# Nanobody variants against a Mycoplasmatota thiazole biosynthesis protein

The target was the 4-methyl-5(B-hydroxyethyl)-thiazole monophosphate biosynthesis protein from Mycoplasmatota.

Target sequence: MKILVLVHNHFNDIELGTTLAILSKWPSISKITIYNPDSTIKQVVGQCNVLKLDVEHTFNFDEYDAIFIPGGKGAQTLRKDTKSIEIIKKFRANKQKYIFAICDAPNVLYENKIIDDNISYSSYPIDTPFLFGAKRTEALATVDGNIVTGRSPYATFEFAFKILETLFKNNLEEVAKYKKALKGE

Starting nanobody, numbered sequentially: QVQLVESGGGLVQAGGSLRLSCAVSGRTSSILLMGWFRQAPGKEREFVATILWKAGNTLYADSVKGRFTISRDTAKNMVFLQMNSLKIEDTALYYCAVITLVPYSVSEILRGVDYWGQGTQVTVSS

Folding the sequences together gives this model.
Amino acid sequence: MKILVLVHNHFNDIELGTTLAILSKWPSISKITIYNPDSTIKQVVGQCNVLKLDVEHTFNFDEYDAIFIPGGKGAQTLRKDTKSIEIIKKFRANKQKYIFAICDAPNVLYENKIIDDNISYSSYPIDTPFLFGAKRTEALATVDGNIVTGRSPYATFEFAFKILETLFKNNLEEVAKYKKALKGE
Amino acid sequence: QVQLVESGGGLVQAGGSLRLSCAVSGRTSSILLMGWFRQAPGKEREFVATILWKAGNTLYADSVKGRFTISRDTAKNMVFLQMNSLKIEDTALYYCAVITLVPYSVSEILRGVDYWGQGTQVTVSS
């Protein structure tokens, strides 16, 4: 399982860092690539100015099974980044590939009709609710087929485990054991 | 960049109707919201209506709700404002506007406008 992380400056540090830490420990996740299409950007920095990540600028689309998009203030940059939007649309058009998005990123997906009014999703409750899709939920995380979405930075643990459960349906007992271990149980 | 050209303004009797049009050109792929704003003489520019460009969700100012309808044709890059039951208070210069970033509240929509048209005059007579 290989995951592309599409990220912009001012991403939410909790969402990105926690999700990657949880996913990277899973044995069947063999590659995680931190990506931004702008070749002039060498590093991305989280909105708290704590987490800093080097980015790659090219990838082979057929190599990756999933795309992950964190939220934060970086979602405003994502809204203007037509190259990134077209990449996400390409993943969406392939029914064998997964989309994971959290916080304000699912709002961007709805605004661009990558998520439409037939898809249930979680997203950050921005104070302009007229922008929300018809099947937006208040849940911490929502699974709809190959699309997994999370509501907020606080929802990151639930979101990450919904990703693992969706990707590894034949290993749900092992996912549950891993979740208990993270809780200290 | 984005360019906006409004048309359809004019003089109309109270209770009448007008349809404003806005032709949109340039980098239209970055548009989040299209909107109509208006400015009466001696007053500040105020929000009238907005539409989520791709998804079609709409929002109206309370003063025009039920009388005005915003619509768009994304294939022709056009935005429209159908104005019915016009009142003297609707007399203003009407502006088409582009917003490329999400407003975090309705009151911020005006402050978030990236591009303005030159405006089209609507005058409602008694």

No binder described here was made or assayed, and all structures and binding effects are predictions.

## Contacts around target Phe130

In step 1, the L59F variant was predicted to bind about as well as the starting design, which remained the template. Both leucine and phenylalanine at this CDR2 position rested on target Phe130. The ring gained no new partner, and binder Leu33 lost its own contact with Phe130.

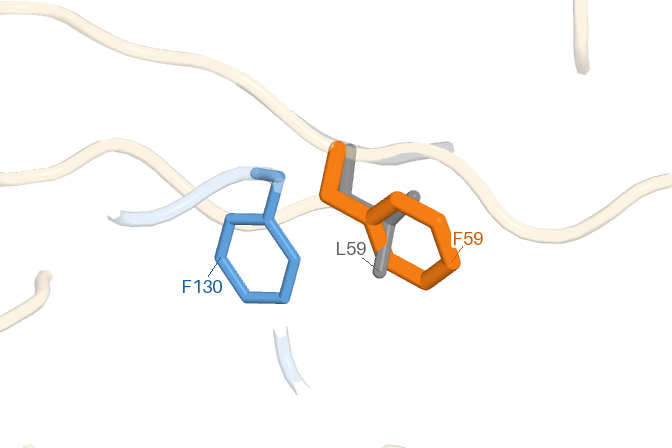
L59F beside target Phe130, with the old side chain in gray, the new one in orange and the target in blue. Only one of the repeated predictions is pictured each time, with dashes for its possible hydrogen bonds; a bond that most other predictions lack is treated as absent in the text.

Predicted binding deteriorated sharply after N57Q in step 2. In CDR2, Asn57 had hydrogen-bonded to target Tyr110 and to the backbone of Phe130 and Phe132, whereas the variant could not be placed reliably. Glutamine keeps the amide, but its extra methylene probably carried that group out of register with these partners.

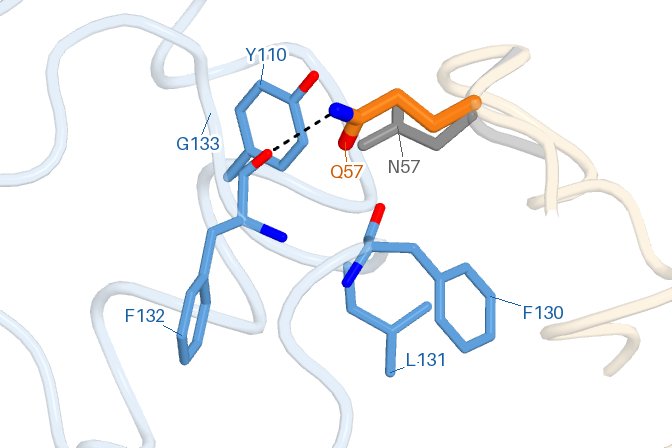
N57Q with target Tyr110, Phe130, Leu131, Phe132 and Gly133.

Step 3, L33Q, was computed to weaken binding greatly. Leu33 in CDR1 had lain against target Phe130, and no dependable complex emerged with glutamine. A polar amide may be a poor replacement beside this aromatic ring.

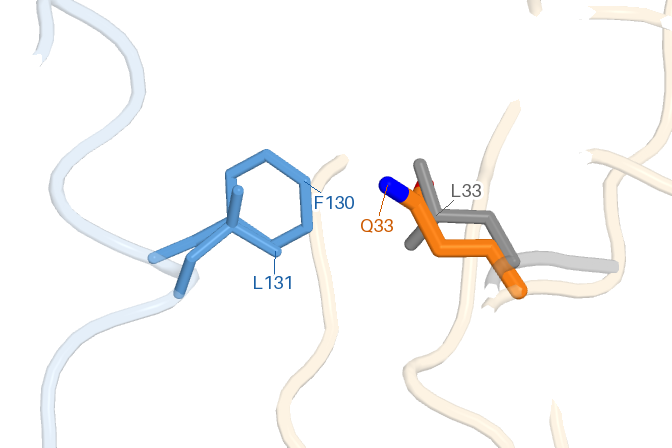
L33Q with target Phe130 and Leu131.

With L33F in step 4, the nanobody was predicted to bind far worse, again without a settled pose. Phenylalanine is hydrophobic but bulkier and more rigid than leucine. Taken with L33Q, this suggested that the site beside target Phe130 depends on shape as well as nonpolar character.

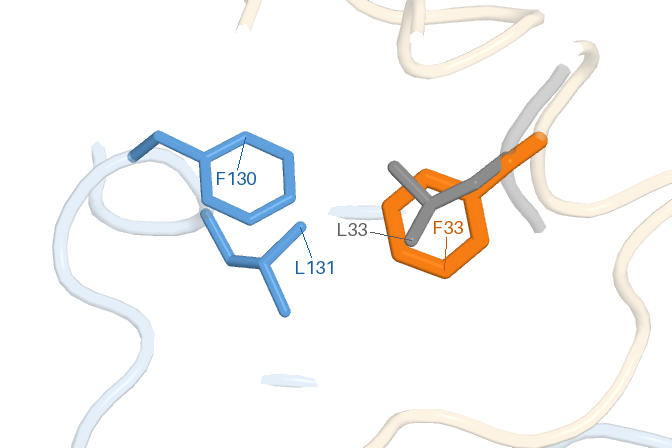
L33F with target Phe130 and Leu131.

## CDR3 and the flanking CDR1 and CDR2 contacts

Following V102L in step 5, the binder was expected to hold the target more tightly, and this variant became the template. The CDR3 residue kept its backbone hydrogen bond to target Gln76 and its contact with Arg79, while exchanging Leu131 for Ile126. Binder Leu32 also reached target Arg79, and binder Ile109 met target Phe130. The longer side chain may have seated the loops more snugly.

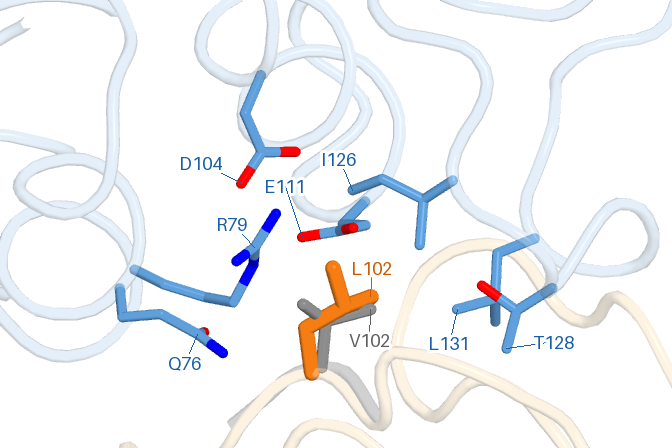
V102L with target Gln76, Arg79, Asp104, Glu111, Ile126, Thr128 and Leu131.

In step 6, the L101G variant was essentially unchanged in predicted binding and was not kept. Leu101 in CDR3 had leaned on target Gln76 and Lys80, which glycine only grazed. Packing against these flexible polar residues may have been worth little, or a new contact between binder Pro103 and target Leu131 may have compensated.

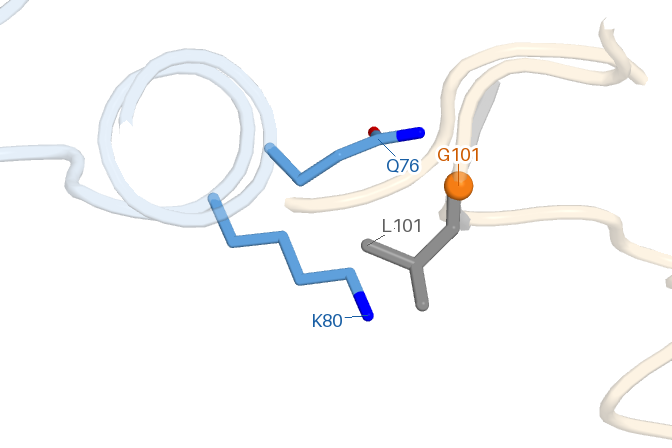
L101G with target Gln76 and Lys80.

Modelled binding fell steeply after N57V in step 7, and the pose became uncertain. Valine's side chain cannot form the hydrogen bonds that Asn57 made to target Tyr110 and the backbone of Phe130 and Phe132. Together with N57Q, this implied a need for both the amide and its precise reach.

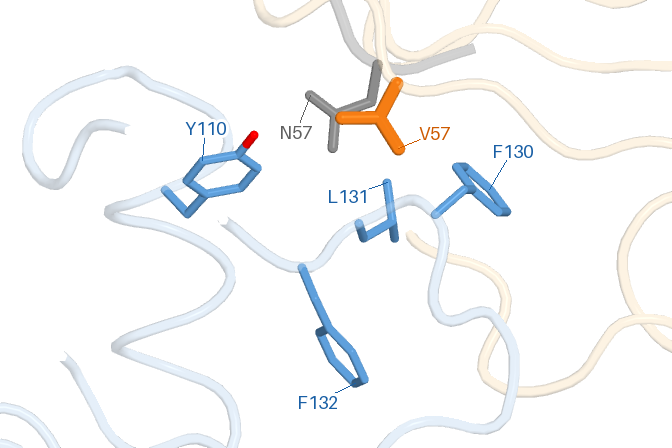
N57V with target Tyr110, Phe130, Leu131 and Phe132.

Step 8, L32D, was predicted to weaken binding severely. Leu32 in CDR1 had contacted target Arg79 and Glu111, but the variant had no reliable placement. Although aspartate might in principle pair with the arginine, it gave up nonpolar surface and was probably repelled by the glutamate.

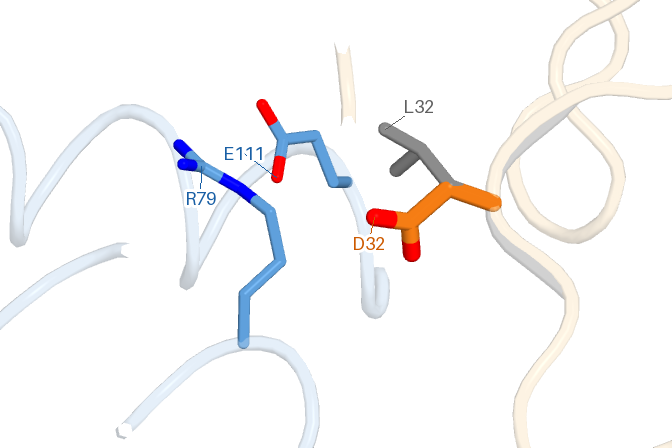
L32D, laid onto the earlier design's pose, with target Arg79 and Glu111.

With L102Y in step 9, the nanobody was computed to bind about equally well, so Leu102 stayed. Tyrosine retained target Arg79 and Ile126 and added Glu111 and Leu131, while binder Pro103 also met Leu131. However, the backbone hydrogen bond to target Gln76 disappeared, as did the contacts of binder Leu101 with Gln76 and Lys80 and of binder Leu32 with Arg79. Gains and losses apparently cancelled.

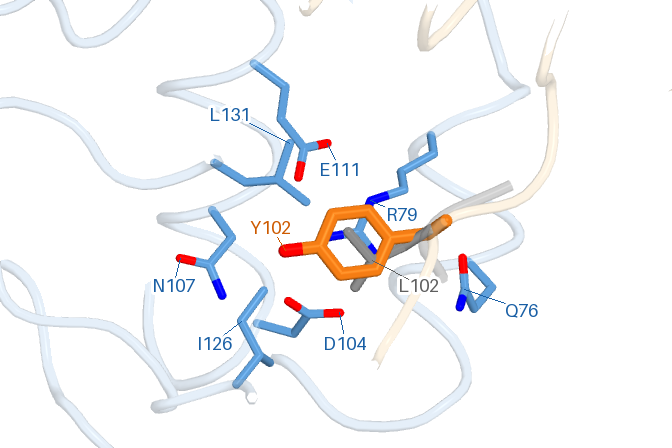
L102Y with target Gln76, Arg79, Asp104, Asn107, Glu111, Ile126 and Leu131.

Following A55V in step 10, tighter binding was predicted, and the swap joined V102L in the template. Alanine in CDR2 had touched target Tyr110, and valine extended that contact to Glu111, plausibly covering more of the helix surface. Binder Asn57 shifted its packing from target Tyr110 to Phe130. The gain came despite binder Leu32 losing target Arg79 and binder Ser105 losing target Asp127.

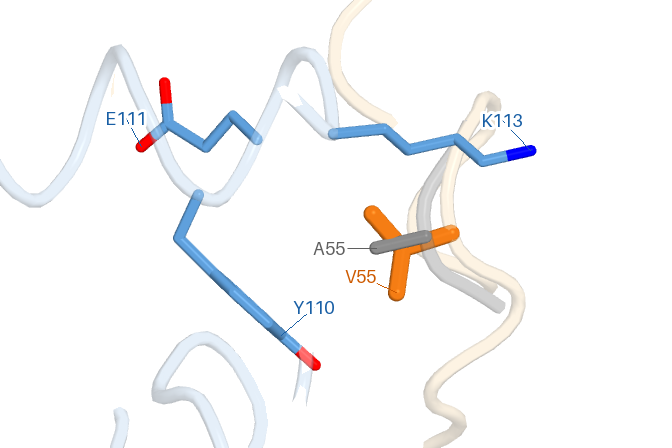
A55V with target Tyr110, Glu111 and Lys113.

## The edges of the interface

In step 11, the Y104F variant was impaired in predicted binding and was set aside. Tyr104 in CDR3 had hydrogen-bonded to target Gln76 and packed against Ile126. Phenylalanine lost both contacts and kept only the main-chain hydrogen bond with Asp127, although binder Leu32 regained target Arg79. The hydroxyl may have helped to hold the ring in place.

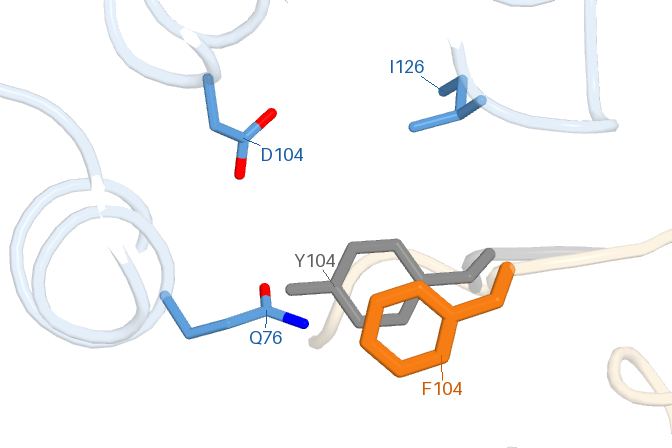
Y104F with target Gln76, Asp104 and Ile126.

Predicted binding improved after S29V in step 12, and the swap entered the template. Ser29 in CDR1 had hydrogen-bonded to target Thr82, whereas valine made no persistent contact. Instead, neighbouring binder Ser30 gained a hydrogen bond to the backbone of target Arg79 and settled against Lys80. The benefit therefore seemed indirect, perhaps through a change in loop conformation.

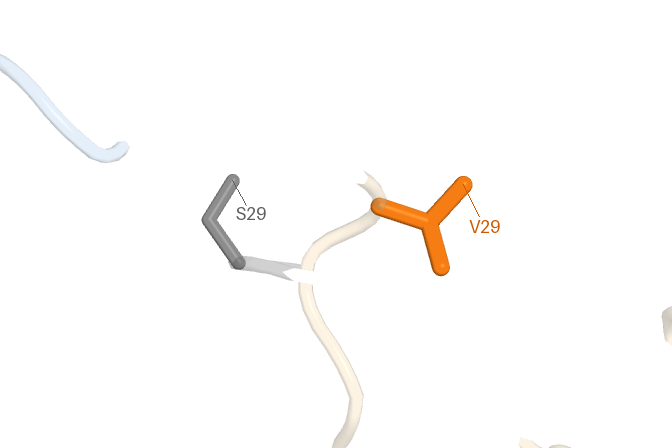
S29V, with the old binder laid onto the new pose and no target residue close enough to be drawn.

Step 13 applied L101G to the updated template, where it left computed binding about the same and was not retained. Leucine's packing on target Gln76 and Lys80 gave way to glancing contact with those residues and Arg79. No other contact was gained this time, which supported the view that this side chain contributed little.

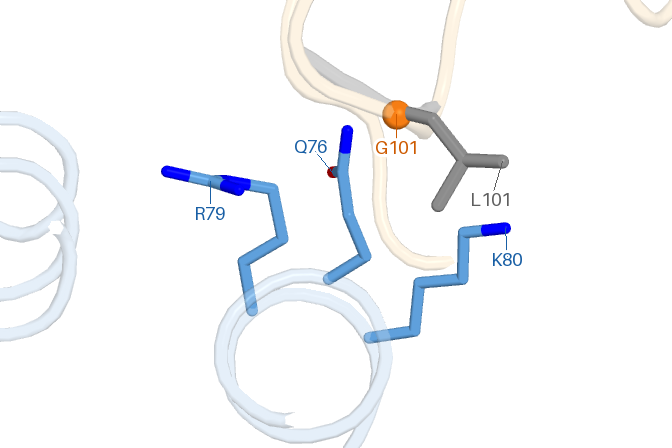
L101G with target Gln76, Arg79 and Lys80.

## The patch from target Ile126 to Leu131

With T50G in step 14, the nanobody was expected to bind worse. Thr50 in CDR2 had abutted target Phe130, which glycine scarcely reached. Binder Ser30 also lost target Lys80, while binder Leu33 gained target Leu131. Removing the side chain probably left a gap beside the aromatic ring, and threonine was kept.

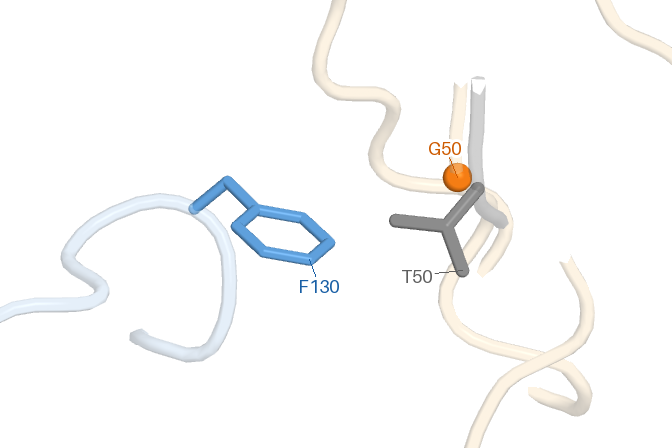
T50G with target Phe130.

Following V106I in step 15, predicted binding was on a par with the template, which stayed unchanged. Val106 in CDR3 had formed a main-chain hydrogen bond with target Asp127, while isoleucine only brushed Asp127 and Thr128. The contacts did not explain why losing this bond had no evident cost.

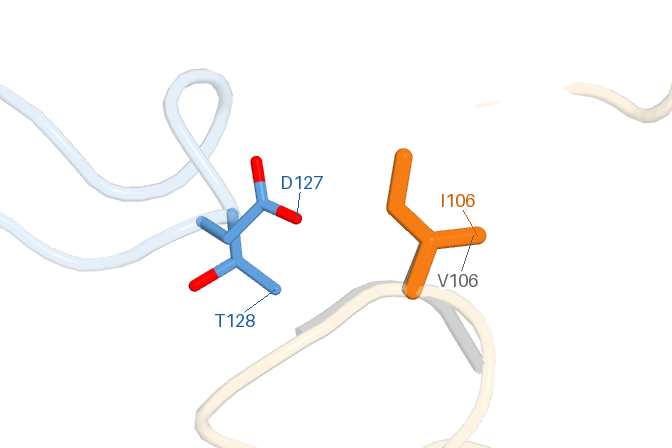
V106I with target Asp127 and Thr128.

In step 16, the L52E variant was heavily impaired in predicted binding and gave no convincing complex. Leu52 in CDR2 had sat against target Tyr110 and Leu131. Glutamate would put a charge on this hydrophobic surface, close to target Glu111, and both burial and repulsion were likely penalties.

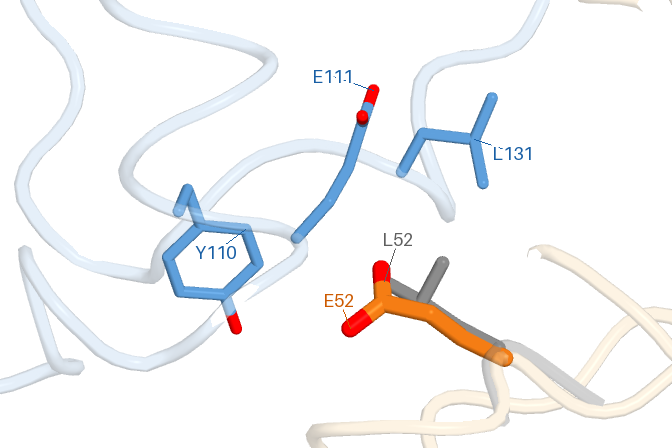
L52E, laid onto the earlier design's pose, with target Tyr110, Glu111 and Leu131.

## The resulting design and the target's preferences

The best design combined S29V, A55V and V102L. It was predicted to bind far better than the starting nanobody, with a confidently modelled interface.

Final sequence: QVQLVESGGGLVQAGGSLRLSCAVSGRTVSILLMGWFRQAPGKEREFVATILWKVGNTLYADSVKGRFTISRDTAKNMVFLQMNSLKIEDTALYYCAVITLLPYSVSEILRGVDYWGQGTQVTVSS

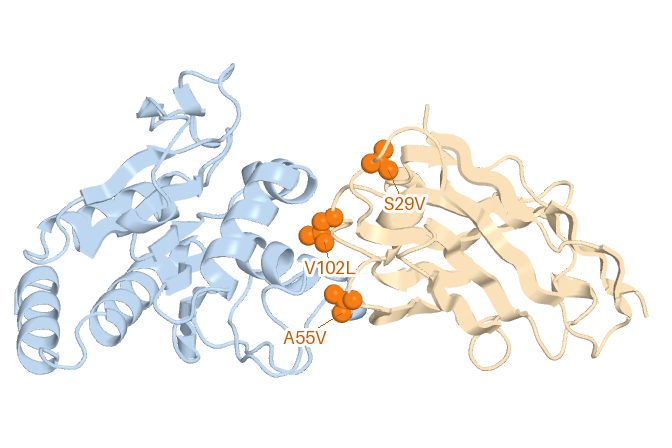
The whole final complex, with the target in pale blue, the binder in pale orange and the side chains that differ from the start as orange spheres.

The predictions favored close, mostly nonpolar packing around target Tyr110, Glu111, Phe130 and Leu131, supplied by binder Leu32, Leu33, Thr50, Leu52 and Val55. Binder Asn57 appeared to anchor this patch with a short amide that neither glutamine nor valine could replace. In CDR3, leucine was preferred to valine at position 102, against target Arg79 and Ile126, and tyrosine to phenylalanine at 104. Valine at binder position 29 was favored, apparently for letting Ser30 engage the target.

Binder positions 59, 101 and 106 tolerated the swaps tried, and an aromatic ring at 59 or 102 brought no further predicted gain. The predictions argued against acidic residues at binder positions 32 and 52, a polar or bulkier side chain at 33, any departure from asparagine's length and amide at 57, and removal of the side chain at 50.